# Nanobody designs against 4-oxalocrotonate tautomerase

The target is 4-oxalocrotonate tautomerase from Pseudomonadota.

Target sequence: MPLVRIDLRKGKDAAFRRDVGKAVYEAMLSVGVPKDDRFQVISEHDAGNFLFDPDYLGIHRSDDLVIVQITWNEGRTLEQKKALYKAIAGGLSALGVRPEDVFINLVEVKKENWSFGNGVAQYAS

Starting nanobody, numbered sequentially along the chain: EVQLVESGGGVVQPGGSLRLSCAASGFTISDYMMYWYRQAAGIERELIASITPSKYKYYVDSVKGRFTISRDNSENTMYLQMNSLRAEDTGLYYCAKWLAFETLSPSLPLSEYYVWGQGTLVTVSS

A model of the two together, with the target as the first chain:
């Protein structure tokens, strides 16, 4: 079960934001996430609330930067993670997002670290 | 089976117009990111335009204002209207669908992440 957070600058319309979410979702399907597992929070930010290093590691970023954080259960291989990064960047190209503007962070958690509602740990009963 | 068939290429004078078509089968075109690429002789394929499920459209700077991407969902077909054509627009034009594999490998070249048509040739010459 993945939880996805997507952060970008204000100035894109709702169609853009929906399709960013769809590109990330489709990339996750390609690495074995089940079709019905989709939880996404998409947040827009004013310039003063969206601060980034334009040149970290020699990668030149623009104000079109899209930050994608995925929290999911541990167990994927490094190769699966690399394929996911490539698929996300590739899918976002349809929206004119340059690969340099795709920033991805994975957060792996144990199944016991989820409560989907009712105050219950559904994966740890 | 998923297939893409391009048509509408031909020979045209500079300043002229062409309309390319990409007929899709085996999937619903409006559900996916769809692309037009072109390839000049001796050069890698370059992205020129794309359309998303929500109809967001992207164009590279060299074609912006001259080319228009669209689709007709009832015919499951994507189009590229090309106006004010220039000699540098000459090449093979491909339509493409992203994510051709259930399990992706980073060792595969990027071209293997797409489903491609066979291409349609556009020649802009006097």
């Amino acid at each position: 079960m993945p939880l996805v957070r997507i952060d970008l600058r204000k100035g894109k319309d709702a169609a853009f934001r929906r399709d960013v979410g769809k590109a990330v979702y489709e990339a996750m399907l390609s690495v074995g996430v089940p079709k019905d597992d989709r939880f996404q929070v998409i947040s827009e930010h004013d310039a003063g609330n969206f601060l980034f290093d334009p040149d970290y590691l020699g990668i030149h970023r623009s104000d079109d930067l899209v930050i994608v954080q995925i929290t999911w259960n541990e167990g994927r291989t490094l190769e699966q993670k690399k394929a996911l990064y490539k698929a996300i960047a590739g899918g976002l190209s349809a929206l004119g997002v340059r690969p340099e503007d795709v920033f991805i962070n994975l957060v792996e958690v144990k199944k016991e670290n989820w409560s989907f509602g009712n105050g219950v740990a559904q994966y740890a009963s | 089976e998923v297939q893409l068939v391009e048509s509408g290429g031909g020979v045209v004078q500079p300043g002229g117009s062409l309309r390319l078509s990409c007929a899709a089968s085996g999937f619903t075109i409006s559900d996916y990111m769809m692309y037009w690429y072109r390839q000049a002789a001796g050069i890698e394929r370059e992205l020129i335009a794309s359309i998303t499920p929500s109809k967001y459209k992207y164009y590279v700077d060299s074609v912006k204002g001259r080319f228009t991407i669209s689709r007709d969902n009832s015919e499951n077909t994507m189009y590229l209207q090309m106006n004010s054509l220039r000699a540098e627009d000459t090449g093979l034009y491909y339509c493409a669908k992203w994510l051709a594999f259930e399990t992706l490998s980073p060792s595969l070249p990027l071209s293997e992440y797409y489903v491609w048509g066979q291409g349609t040739l556009v020649t802009v010459s006097s």

All structures and binding effects described here are computed predictions, not experimental measurements.

1. The starting nanobody is the first parent sequence. Y56T replaces a CDR2 tyrosine that lies against target F16 and L95. Computed binding goes down sharply. The model cannot place this nanobody reliably, probably because threonine is too short to cover the hydrophobic surface that the ring reaches.

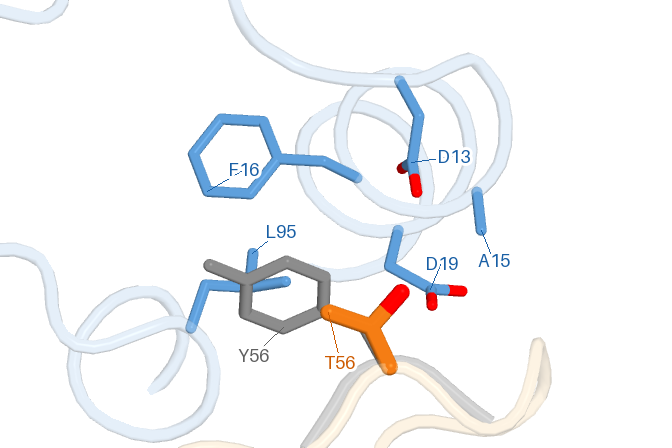
Y56T overlaid on the parent pose, with the old side chain in gray, the new one in orange and target D13, A15, F16, D19 and L95 in blue. Dashes in these pictures mark polar contacts in a single prediction; some don't hold up in repeat predictions, and the text doesn't count them.

2. W98E puts glutamate in place of a CDR3 tryptophan that rests on target A87, G90 and G91. The change is predicted to destabilize the complex severely, and no dependable arrangement emerges. Alanine and glycine leave a flat helical surface that plausibly suits a broad ring and offers little compensation for burying a charge.

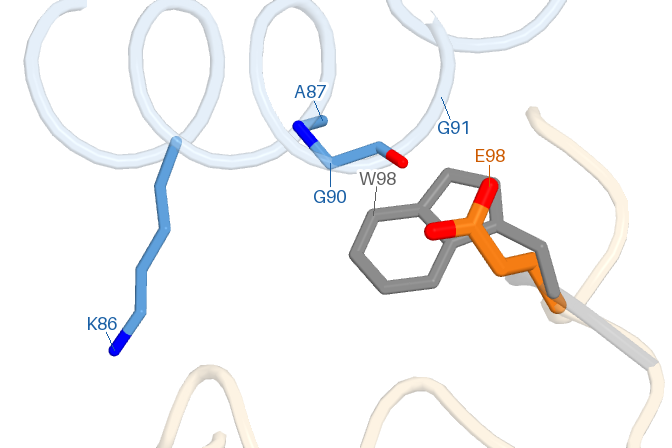
W98E on the parent pose, with target K86, A87, G90 and G91.

3. Y113D exchanges a CDR3 tyrosine, which leans on target K86, for aspartate. This design is far less likely to bind, by the model, and its position on the target is uncertain. An acid near lysine might seem favorable, but any attraction apparently fails to replace the ring's contact with that long side chain.

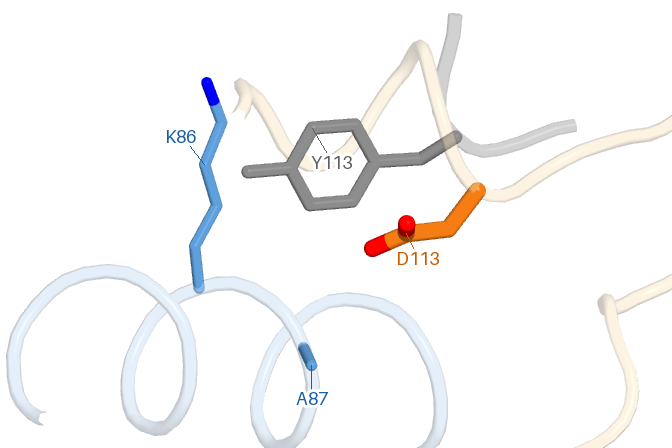
Y113D superimposed on the parent pose beside target K86 and A87.

4. Y113H gives the same CDR3 position, next to target K86, a different aromatic ring. The modelled interaction gets much weaker, leaving no trustworthy contacts to inspect. Histidine is smaller and more polar than tyrosine, so both changes here suggest a need for a larger nonpolar face.

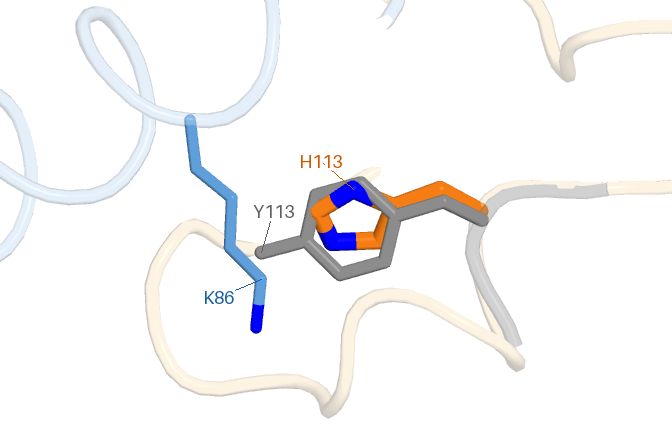
Y113H on the parent pose, next to target K86.

5. P106Q changes a CDR3 proline that touches target E79, K82 and A83 and hydrogen-bonds through its backbone to target K86. Computed binding goes down steeply, and the model settles on no clear placement. Proline may hold the loop in a shape that presents this backbone to the lysine, which flexible glutamine would do less well.

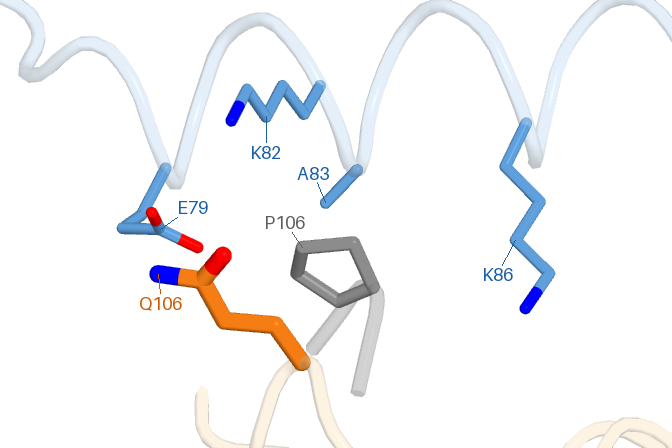
P106Q overlaid on the parent pose among target E79, K82, A83 and K86.

6. W98Y substitutes a single aromatic ring for the CDR3 indole lying over target A87, G90 and G91. By the model, the nanobody becomes much less likely to bind. Its bound arrangement is doubtful, but the result suggests that aromatic character alone is insufficient and that tryptophan's size or shape matters.

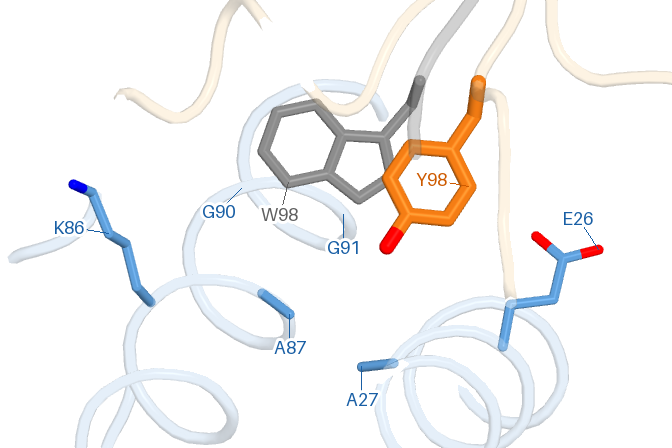
W98Y with target E26, A27, K86, A87, G90 and G91.

7. T52A trims a CDR2 threonine that hydrogen-bonds to target D19 and sits against target D19, A94 and L95. This is predicted to destabilize the complex greatly, and the nanobody has no well-defined placement. Alanine gives up a hydroxyl and a methyl group, apparently without gaining anything in return.

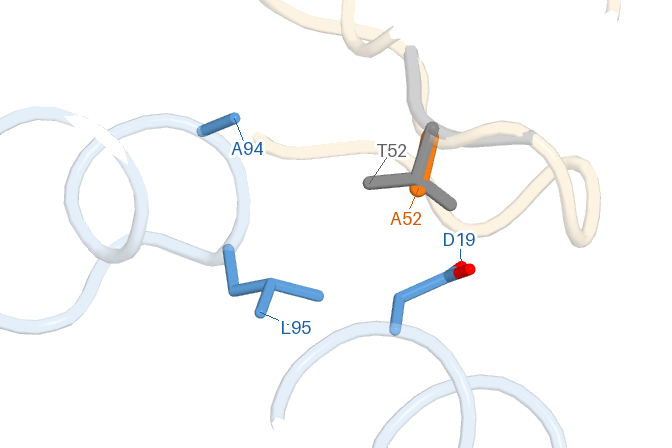
T52A on the parent pose, near target D19, A94 and L95.

8. W98Q places a neutral amide where the CDR3 tryptophan covers target A87, G90 and G91. The modelled interaction gets far weaker, with no reliable structure for the complex. Since glutamine and tyrosine fare as poorly as glutamate, loss of the indole is a likelier common cause than charge.

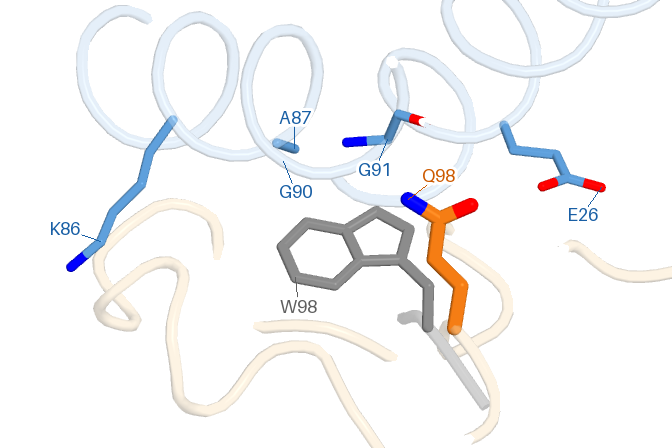
W98Q superimposed on the parent pose with target E26, K86, A87, G90 and G91.

9. T103Y enlarges a CDR3 threonine that only grazes target S30. Computed binding stays about level, and the change is not kept. The tyrosine brushes target S30 and Q80 without settling against either, so there seems to be room for a ring but little for it to grip.

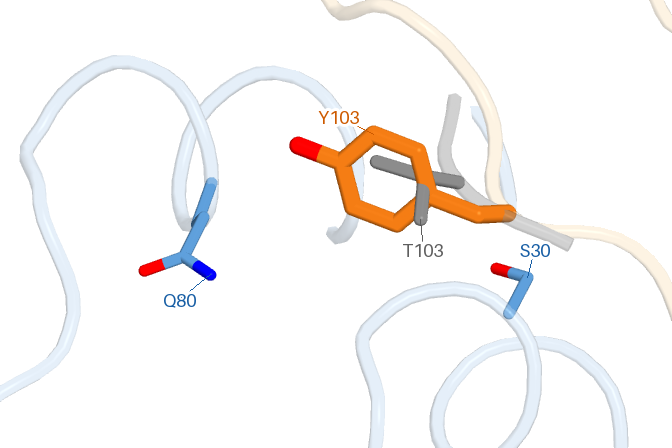
T103Y near target S30 and Q80.

10. F101V shrinks a CDR3 phenylalanine that has only marginal contact with target S30. The design is more likely to bind, by the model, and becomes the parent sequence. Valine makes no consistent contact with the target, so the contacts do not explain the gain; an effect on loop shape is possible.

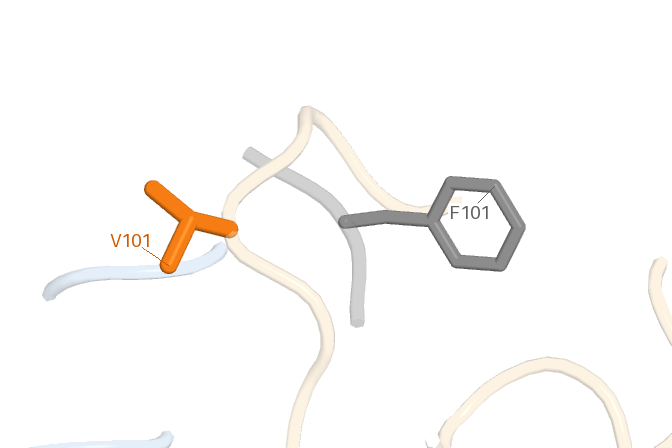
F101V, with no target residue near enough to be drawn.

11. T52G removes the side chain of the CDR2 threonine that, in the starting complex, hydrogen-bonds to target D19 and touches target A94 and L95. The modelled interaction gets stronger, and T52G joins F101V in the parent sequence. Glycine itself only skims target D19, but contacts shift elsewhere. Nanobody M33 leaves target A23 and A94 for target K22 and E26, gaining a backbone hydrogen bond to the latter, while nanobody Y35 loses its hydrogen bond to the backbone of target G90. Glycine's minimal size or backbone freedom may permit a reseating that alanine cannot, although alanine is tested only without F101V.

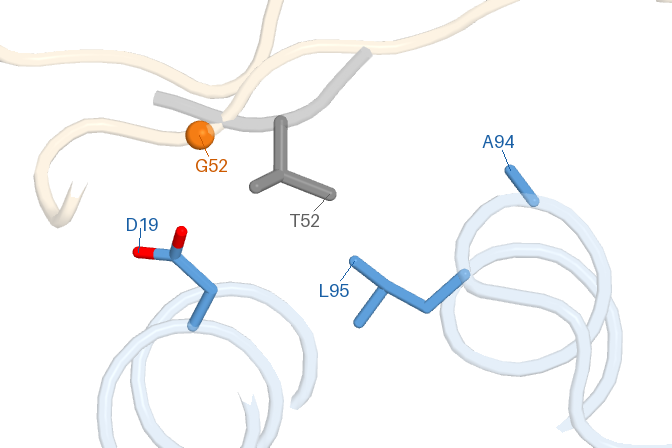
T52G beside target D19, A94 and L95.

12. L108Y changes a CDR3 leucine whose backbone hydrogen-bonds to target K86. The predicted stability of the complex is essentially unchanged, and the parent sequence keeps leucine. Tyrosine makes the same bond, as is reasonable for a contact that depends on the main chain.

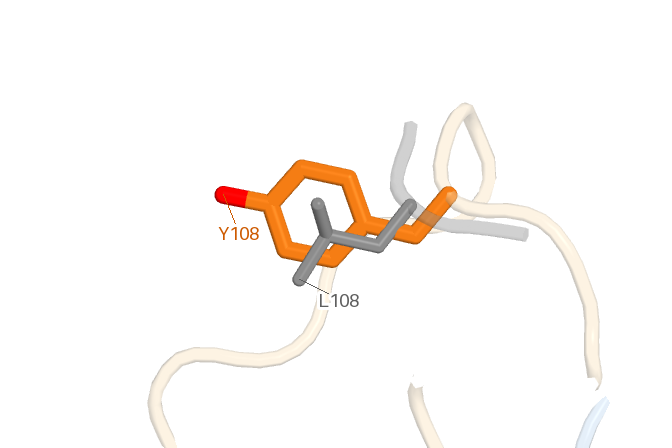
L108Y, with no target residue within drawing distance.

13. S50R introduces arginine at a CDR2 serine that hydrogen-bonds to the backbone of target A94. Computed binding goes down by a wide margin, and no convincing complex forms in the model. Serine bonds at close range, so a long, charged side chain probably has nowhere to fit.

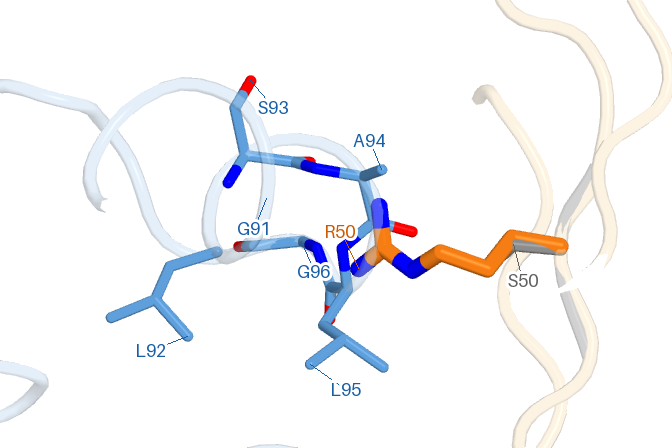
S50R on the parent pose, with target G91, L92, S93, A94, L95 and G96.

14. P53K swaps a CDR2 proline resting against target K22 for lysine. The change is predicted to destabilize the complex strongly. The new contacts cannot be read with confidence, but a positive charge near target K22 may be repelled, and the loop also loses proline's constraint. This design does not separate the two effects.

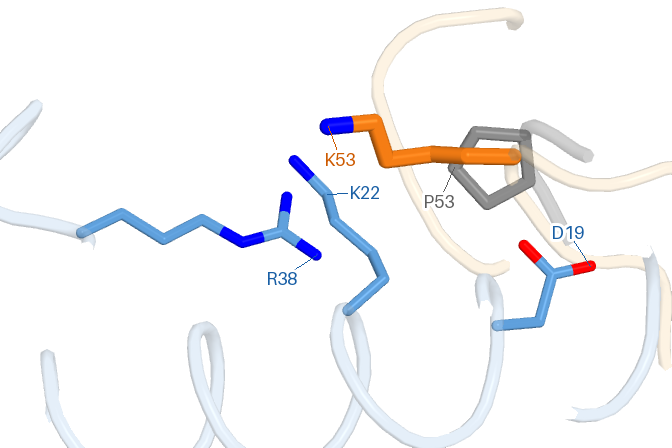
P53K overlaid on the parent pose near target D19, K22 and R38.

15. L110E puts an acid at a CDR3 leucine that lies against target K86 in the current parent sequence. The modelled interaction gets weaker, so leucine stays. Glutamate makes only glancing contact with target K86 and G90. As at nanobody position 113, nonpolar contact with this lysine appears to be worth more than a nearby opposite charge.

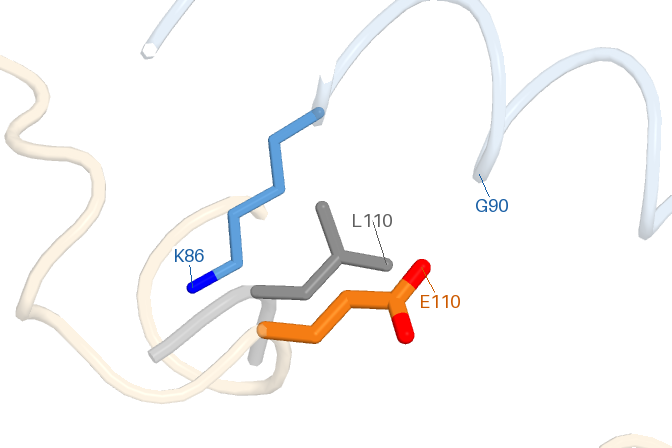
L110E with target K86 and G90.

16. G52N adds an amide side chain to the CDR2 glycine that lightly touches target D19. The result is far less likely to bind, by the model, and its placement is unresolved. Asparagine could in principle hydrogen-bond to that aspartate, but its bulk may block the seating that glycine allows without reproducing threonine's fit.

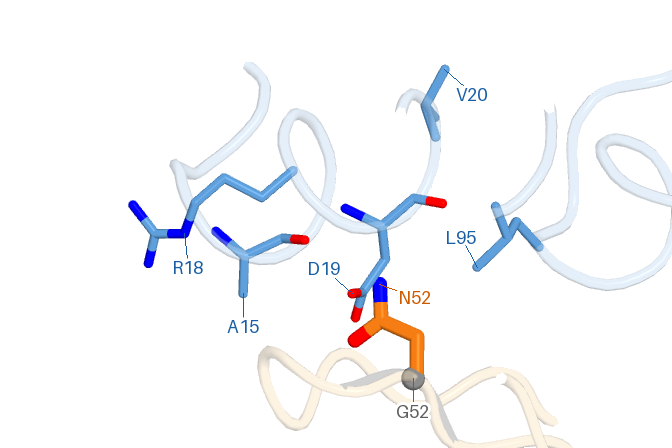
G52N on the parent pose among target A15, R18, D19, V20 and L95.

17. S50Y replaces the CDR2 serine bonded to the backbone of target A94 with another hydroxyl-bearing residue. Computed binding goes down heavily, and the model finds no secure fit. Tyrosine carries its hydroxyl much farther from the main chain. Together with arginine, it points to a tight size limit here.

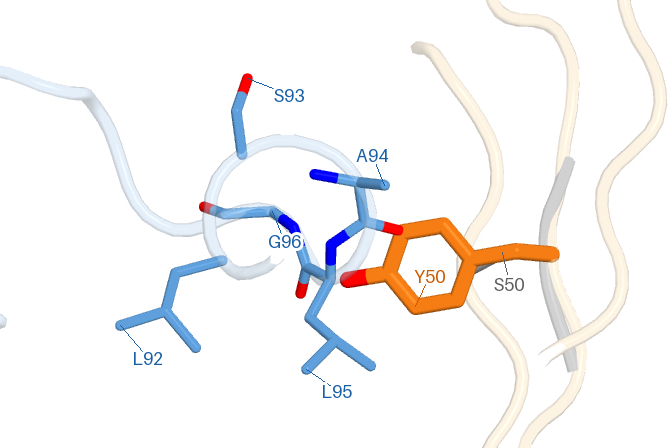
S50Y superimposed on the parent pose beside target L92, S93, A94, L95 and G96.

18. T103I exchanges the CDR3 threonine in faint contact with target S30 for a similarly branched but nonpolar residue. This is predicted to stabilize the complex, and the change is kept. Isoleucine settles against target S30, their backbones form a hydrogen bond, and nanobody Y113 also gains contact with that serine. A compact hydrophobic side chain may seat the loop more closely than either threonine or tyrosine does, though tyrosine is tested only in the starting sequence.

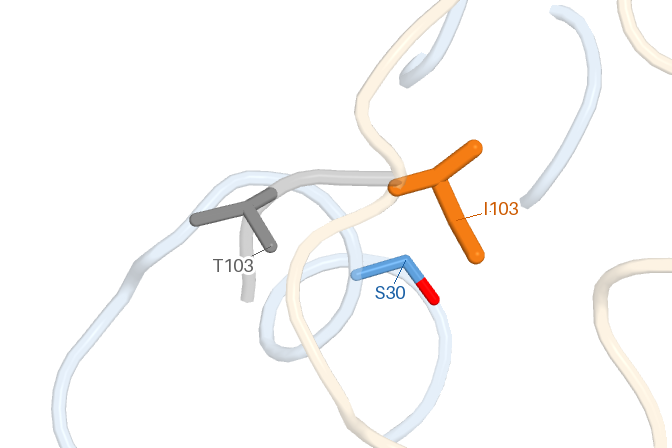
T103I next to target S30.

The best design is design 18, which carries T52G, F101V and T103I. By the model, it is far more likely to bind than the starting nanobody, and its interface is predicted with confidence.

Final sequence: EVQLVESGGGVVQPGGSLRLSCAASGFTISDYMMYWYRQAAGIERELIASIGPSKYKYYVDSVKGRFTISRDNSENTMYLQMNSLRAEDTGLYYCAKWLAVEILSPSLPLSEYYVWGQGTLVTVSS

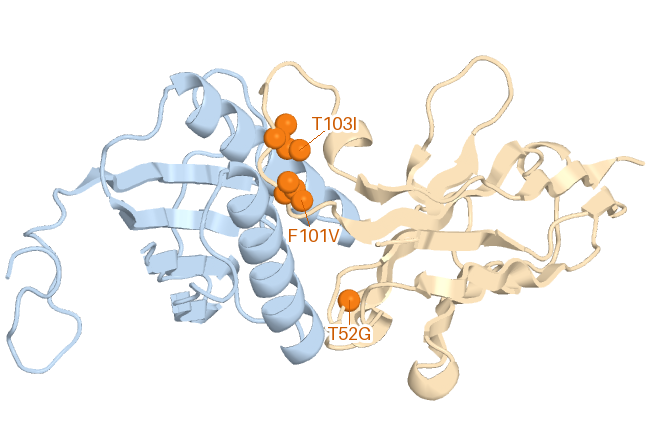
The whole final complex, with the target in pale blue, the nanobody in pale orange and the changes T52G, F101V and T103I marked as orange spheres.

The predictions favor a binder that covers this largely helical target surface with broad rings. Nanobody Y56 lies against target A15, F16, D19 and L95 in the final complex, and nanobody Y113 meets target S30, K86 and A87. Nanobody W98 now rests on target E26, A27 and A87, with hydrogen bonds to target S30 and the backbone of target E26. Every smaller replacement tried at these positions, all in the starting sequence, sharply lowers computed binding.

In CDR2, the model prefers a small serine at position 50 for the backbone of target A94, glycine at 52 and proline at 53. With these in place, nanobody S54, K55 and Y56 all direct backbone hydrogen bonds to target D19. In CDR3, it favors valine over phenylalanine at 101, isoleucine at 103 against target S30, proline at 106 and leucine at 110. Position 108 contributes through its backbone and accepts either leucine or tyrosine.

The predictions argue against bulk at nanobody position 50, alanine or asparagine at 52, lysine at 53 and glutamine at 106. They also disfavor trading nonpolar contact at 110 or 113 for an acid simply because target K86 is close by.